# Nanobody variants against RraB

The target is the ribonuclease E inhibitor RraB from Motilimonas: MNMESIPKDADGMSLINLREHGSNLSKPMEIDFFVAVPNPEIGALLKPLIEPLGFECSLEQDEETSDWTLYCFILVIPAYATIIDIQKRLNDISNPYGAKSDGWGTFGNASLAGELFKADS

The starting nanobody, numbered sequentially, is: EVQLVESGGGLVQAGESLRLSCAASGSVSGIVKMGWYRQPPGKQREGVAAISIDGRTYYAESVKGRFAISKANAKNTVYLQMNSLRPEDTAVYYCKVFKRKDDYWGQGTQVTVSS

Predicted starting complex, target first:
């Protein structure tokens, strides 16, 4: 719908900032959603629960904090409602296991000149 | 905060190669993707290549097969090998780092490809 109605909360401001720095919010963008997990075993358990929703997930440990995060990548048109709904869905799946949705971010997409493409290998 | 140091730009002839590097320092844990955008003269900034935390690589169609992105995790450094350069590759190249909820940009390095 009209993108001028993006709410100016934290998620909305992130979308506005992406547009200001060359991203096209009307085109698909690979979004990285984060799930904070208490240990790698929970991350491994959550991965097969989340991936059927259309994500590719990677479990990684932060070398400085030792925290574990399940990084969940999905290609979507980044409408505000979509971003909010995905975070809620991830939180609902994760909370029974002591994990939680912990934000999102993206590298962006190419603006009018093109989009980044996944490598073949 | 994350500081980015870009290097490797310059003036080259068409068909030659350059290698750009971008070293990230400061609070570097949690970097999700690193990569490159470029801004050709008089045009909008456009994505060139990226590499994710799990090693997946991404390329704009115009550079696929000619450019290769890689990273050295121990150095928090990303490299862009640019082969078979063309005059249309002339641009300011910007390193971009996406770290959980935050974007960081380098200052840019000029790449000029003469015919």
């Amino acid at each position: 719908m009209n993108m001028e109605s993006i709410p100016k909360d934290a998620d909305g401001m992130s979308l506005i900032n992406l547009r200001e720095h060359g991203s096209n919010l009307s085109k698909p963008m690979e979004i990285d959603f984060f799930v904070a997990v208490p240990n790698p075993e929970i991350g491994a358990l959550l991965k097969p629960l989340i991936e059927p929703l259309g994500f590719e997930c990677s479990l990684e440990q932060d070398e400085e904090t030792s925290d574990w995060t399940l990084y969940c990548f999905i290609l979507v048109i980044p409408a505000y409602a979509t971003i909010i709904d995905i975070q809620k869905r991830l939180n609902d799946i994760s909370n029974p296991y002591g994990a939680k949705s912990d934000g999102w971010g993206t590298f962006g997409n190419a603006s009018l000149a093109g989009e980044l493409f996944k490598a073949d290998s | 905060e994350v500081q980015l140091v870009e290097s490797g730009g310059g003036l080259v002839q068409a068909g030659e190669s350059l290698r750009l590097s971008c070293a990230a320092s400061g609070s570097v844990s949690g970097i999700v993707k690193m990569g490159w955008y470029r801004q050709p003269p008089g045009k909008q900034r456009e994505g060139v290549a990226a590499i994710s935390i799990d090693g997946r690589t991404y390329y704009a169609e115009s550079v696929k097969g000619r450019f290769a992105i890689s990273k050295a995790n121990a150095k928090n450094t990303v490299y862009l090998q640019m082969n078979s350069l063309r005059p249309e590759d002339t641009a300011v190249y910007y390193c971009k780092v996406f770290k959980r909820k935050d974007d960081y940009w380098g200052q840019g390095t000029q790449v000029t490809v003469s015919s």

All structures and all gains, losses and neutral effects here are computed, not measured.

## The CDRs and the target's acidic residues

Changing alanine 50 to valine (CDR2) and lysine 101 to tyrosine (CDR3) leaves predicted affinity about level, so the starting sequence remains the parent. Either side chain at 50 rests against target Phe107. The tyrosine adds packing and a backbone hydrogen bond at target Asp102, without evident benefit.

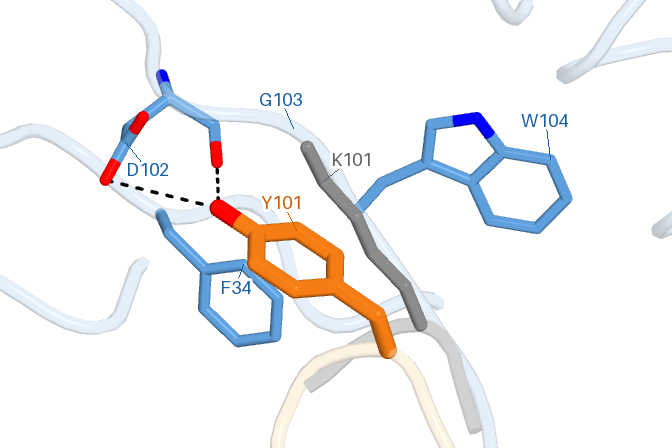
Lysine 101 to tyrosine near target Phe34 and Asp102, with the old side chain gray, the new orange and the target blue. Only one of the repeated predictions is pictured each time, with dashes for its possible hydrogen bonds; the text goes by what most predictions agree on, which may be fewer bonds.

With tyrosine 58 to phenylalanine (CDR2) and arginine 100 to serine (CDR3), computed binding goes down sharply, and no reliable complex emerges. Phenylalanine lacks the hydroxyl that bonded to target Glu30, and serine cannot replace the salt bridge to target Asp102.

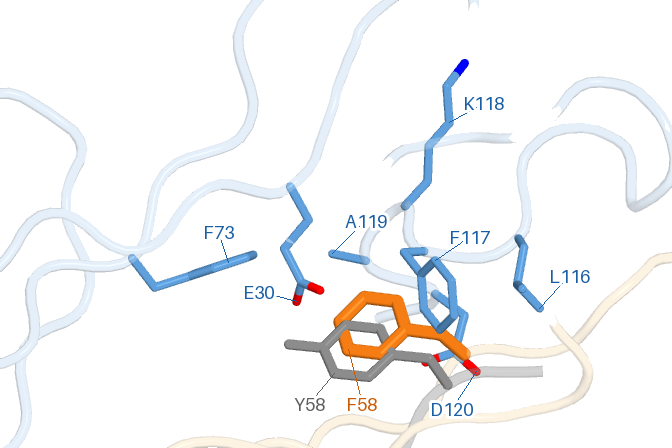
Tyrosine 58 to phenylalanine near target Glu30 and Leu116.

Glycine 35 to alanine (CDR1) with arginine 100 to lysine is predicted to bind far worse, again without a trustworthy pose. Lysine keeps the charge but lacks arginine's broad hydrogen-bonding group. Alternatively, the added methyl at 35, near target Phe107, may not fit.

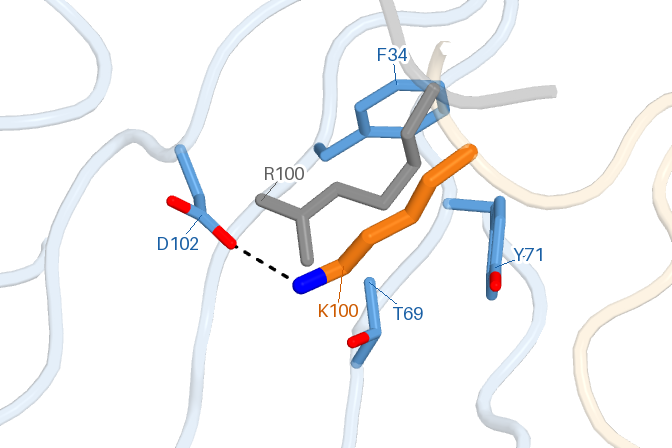
Arginine 100 to lysine near target Phe34 and Asp102.

Glycine 26 to proline and lysine 33 to serine, both in CDR1, have a strongly negative predicted effect and leave the docking uncertain. Lys33 paired with target Glu30 and Asp32, so losing its charge is a plausible cause. Gly26 had no stable contact, but proline could distort the loop.

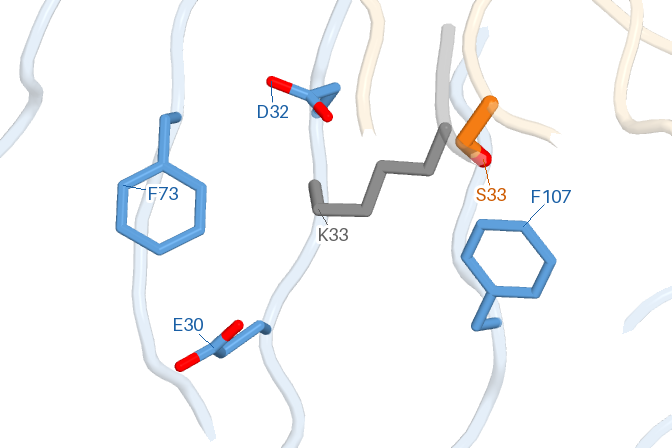
Lysine 33 to serine near target Glu30 and Asp32.

## Around the target's aromatic residues and loops

Predicted affinity increases with tyrosine 58 to alanine and phenylalanine 98 to leucine (CDR3), making this variant the parent sequence. Ala58 gives up the bond to target Glu30 and lies against Phe117. Leu98 keeps target Thr106 but leaves Asp32 and Phe34. Smaller side chains may let the surfaces settle together, though neither change is tested alone.

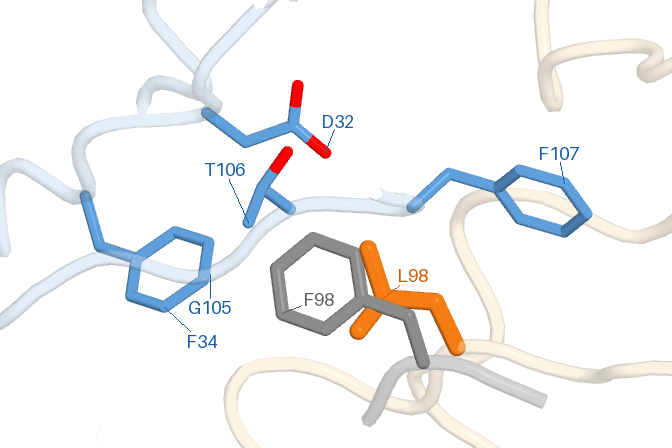
Phenylalanine 98 to leucine near target Phe34 and Thr106.

Valine 32 to alanine (CDR1) with aspartate 103 to leucine (CDR3) is predicted to bind better, and both are carried forward. Ala32 still touches target Tyr71. Leu103 replaces a barely engaged charge with nonpolar contact on target Phe107, a sensible match for that ring, while the binder's framework Tyr37 loses its contacts there.

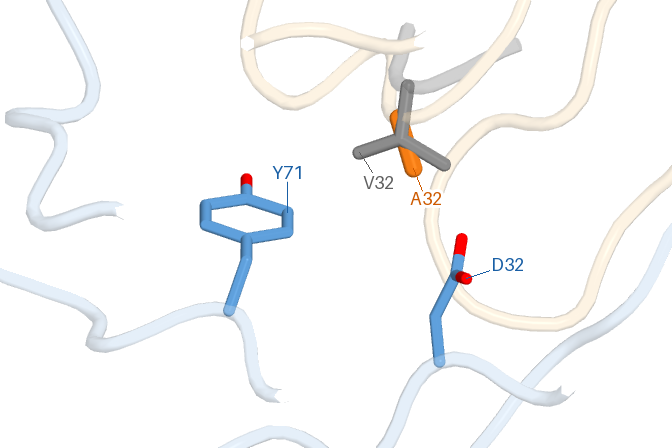
Valine 32 to alanine near target Asp32 and Tyr71.

Alanine 58 to glycine with leucine 98 to glutamine is expected to hurt, so the parent stays. Glycine nearly loses target Phe117. Glutamine reaches the same target stretch as leucine, Gly105 to Phe107, but its polar amide may suit it less. The binder's Lys33 also loses its salt bridge to Asp32.

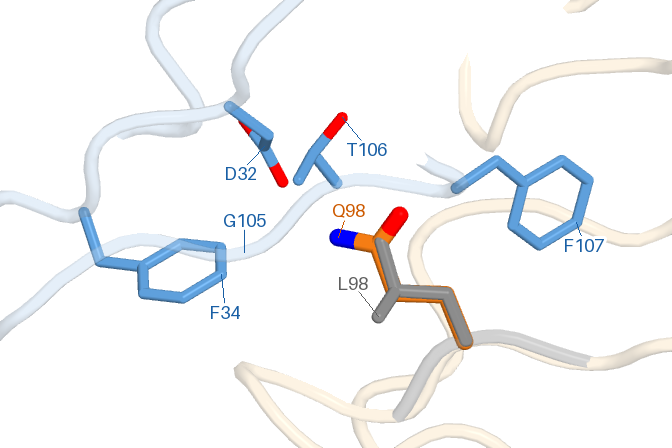
Leucine 98 to glutamine near target Gly105, Thr106 and Phe107.

Computed binding goes up with valine 28 to threonine (CDR1) and lysine 101 to serine, giving a new parent sequence. Both old residues only grazed the target. Thr28 now hydrogen-bonds to target Glu64 through side chain and backbone, and Ser101 bonds to the backbone of target Trp104. Small hydroxyl-bearing residues seem well matched to these polar partners.

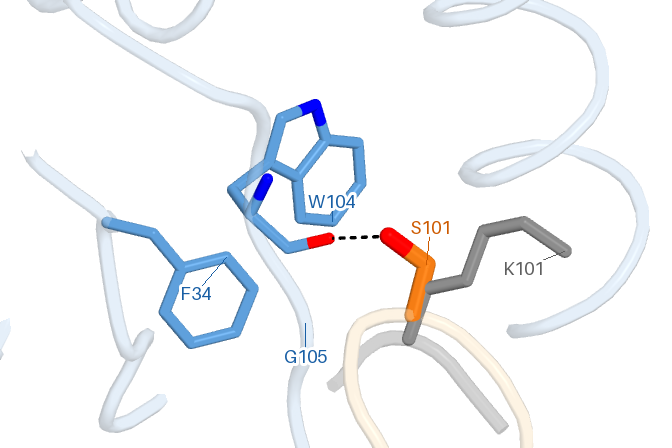
Lysine 101 to serine near target Trp104.

## CDR2, CDR3 and the target's C-terminal half

Arginine 56 to leucine (CDR2) with serine 101 to asparagine brings a large decrease in predicted affinity. Leucine lies along target Phe117 to Ala119 but cannot replace arginine's salt bridges to Glu30 and Glu56. The bond from position 101 to target Trp104 also disappears.

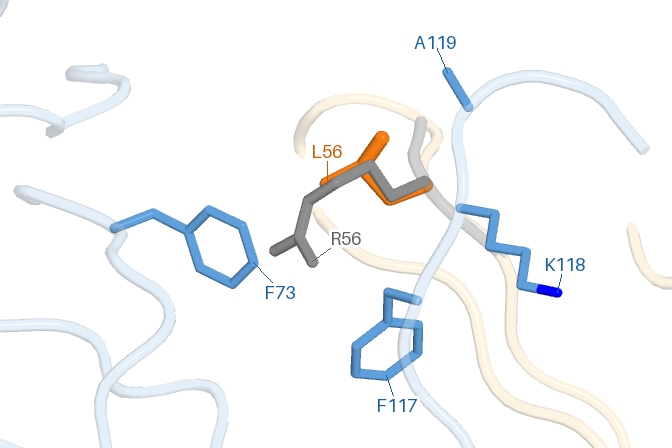
Arginine 56 to leucine near target Phe73 and Phe117, with the old binder laid onto the new pose.

The predicted effect of alanine 58 to lysine with leucine 103 to aspartate is neutral, and the parent is retained. Lys58 keeps target Phe117 and bonds to the backbone of Leu112 and Glu115. Position 103 loses target Phe107 as the binder's Tyr37 regains a bond there. Gains and losses may cancel.

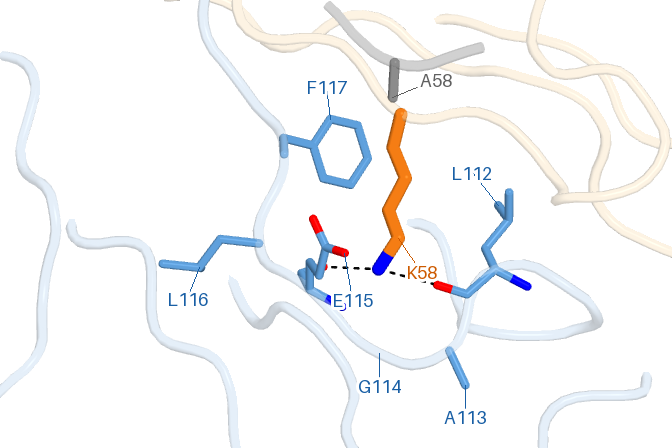
Alanine 58 to lysine near target Leu112, Glu115 and Phe117.

Computed binding goes down steeply for glycine 30 to alanine (CDR1) with alanine 50 to aspartate. The pose shifts, and position 30 loses its backbone bond to target Asp62. Aspartate puts a charge against target Phe107 and Leu112, probably costly in such nonpolar surroundings.

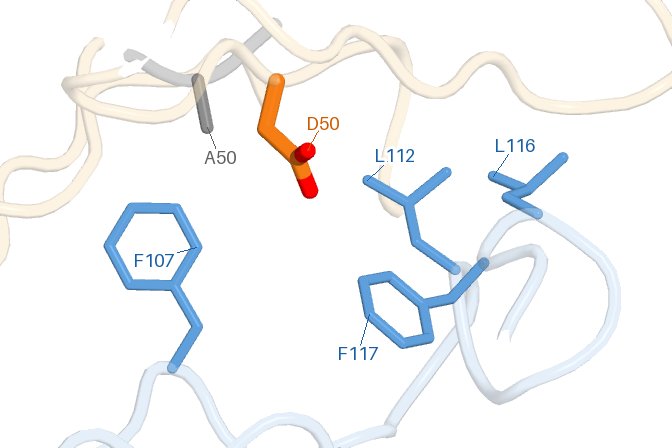
Alanine 50 to aspartate near target Phe107 and Leu112.

Arginine 100 to glycine with serine 101 to asparagine is predicted to bind worse. This time Asn101 keeps the bond to target Trp104 and adds one to Ser14. Suspicion therefore falls on the arginine's lost packing against target Phe34 and its lost salt bridge to Asp102.

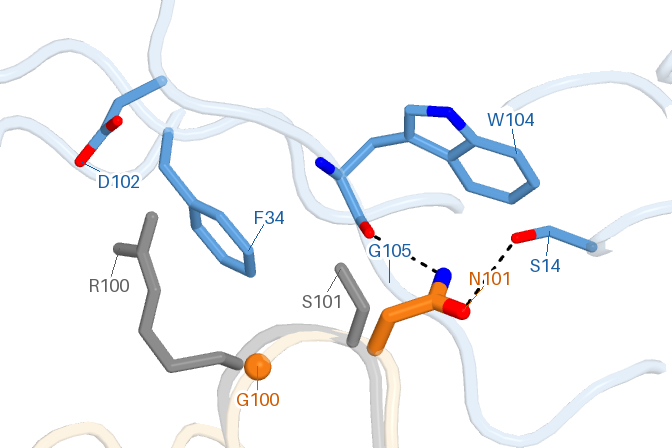
Arginine 100 to glycine and serine 101 to asparagine near target Ser14, Phe34, Asp102 and Trp104.

Computed binding holds roughly steady with isoleucine 51 to leucine (CDR2) and lysine 96 to serine (CDR3), and neither is kept. Position 51 hardly meets the target either way. Serine gives up lysine's packing and backbone bond at target Phe107, so these look dispensable here, unless new contacts elsewhere compensate.

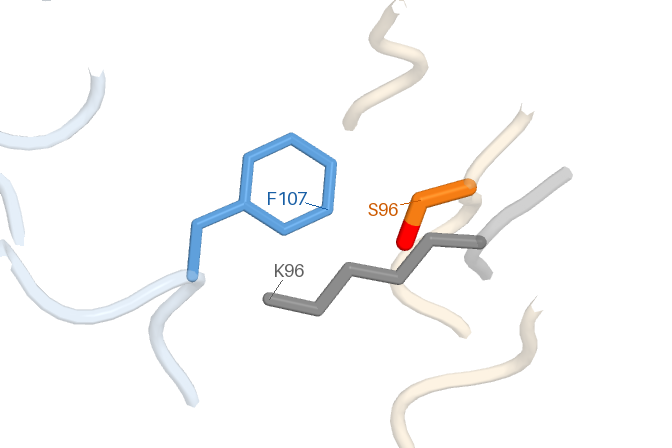
Lysine 96 to serine near target Phe107.

## CDR1 and the other loops at the strands and their edges

Predicted affinity decreases with alanine 32 to valine and serine 101 to arginine. Both residues at 32 touch target Tyr71, so contacts reveal little there. Arginine loses the bond to target Trp104 and only brushes its neighbors, as the original lysine did. A long, positive side chain seems to gain nothing here.

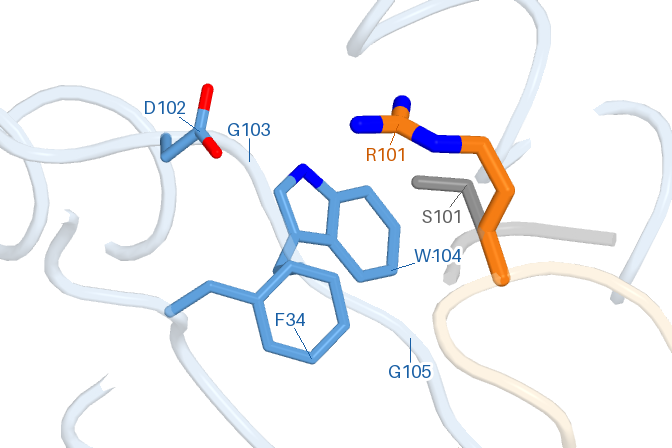
Serine 101 to arginine near target Asp102 and Trp104.

Serine 29 to isoleucine (CDR1) with arginine 56 to lysine is expected to hurt badly. Position 29 moves from target Glu64 to Asp62, a poor partner for a hydrocarbon side chain. Lysine retains neither of arginine's salt bridges, suggesting that position 56 needs arginine's reach and shape as well as its charge.

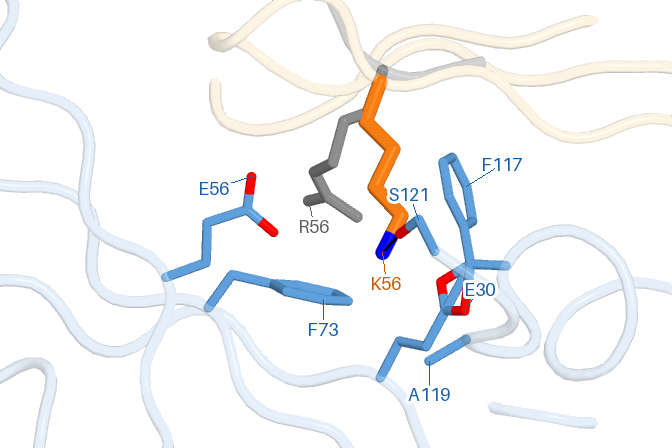
Arginine 56 to lysine near target Glu30, Glu56 and Phe117.

Restoring two starting residues, threonine 28 to valine and alanine 58 to tyrosine, has a large negative predicted effect. Valine loses both bonds to target Glu64. Tyrosine touches more of the target, but the binder's Lys33 and Arg56 lose contact with Phe117, so its ring may be crowding them out.

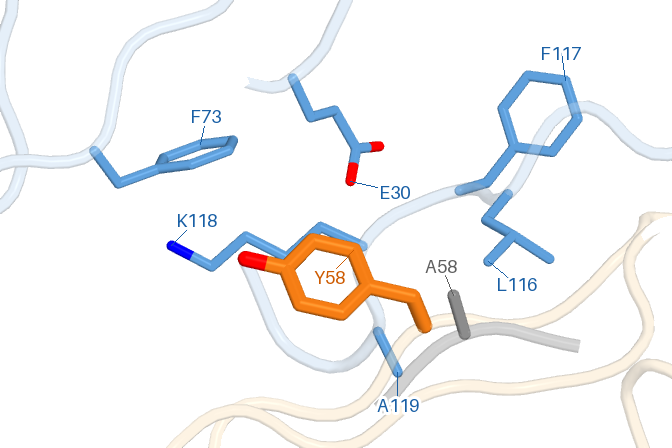
Alanine 58 to tyrosine near target Glu30 and Phe117.

## What the target wants

The best design carries Thr28, Ala32, Ala58, Leu98, Ser101 and Leu103. It has a confidently modelled interface and is predicted to bind far better than the start.

Its sequence is: EVQLVESGGGLVQAGESLRLSCAASGSTSGIAKMGWYRQPPGKQREGVAAISIDGRTAYAESVKGRFAISKANAKNTVYLQMNSLRPEDTAVYYCKVLKRSDLYWGQGTQVTVSS

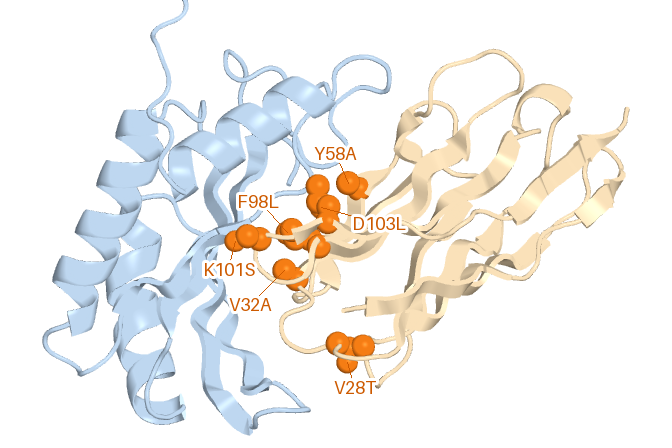
The final complex, target pale blue and binder pale orange, with changed side chains as orange spheres.

Changes always come in pairs, so individual roles are inferences. The predictions favor three positive anchors on the binder: Lys33 for target Glu30 and Asp32, Arg56 for Glu30 and Glu56, and Arg100 for Asp102. Every variant replacing one has lower predicted affinity, even with lysine standing in for arginine.

They also favor modest nonpolar side chains around the target's rings: Ala32 at Tyr71, Ala50 and Leu98 at Phe107, and Ala58 at Phe117. Leu103 joins them, though aspartate there is tolerated alongside Lys58. For polar contacts, they favor Thr28 at target Glu64, Gly30 at Asp62 and Ser101 at the Trp104 backbone.

They argue against removing the anchors, placing an acid at 50, a polar amide at 98 or an aromatic ring at 58, and assuming that more contact means a better design.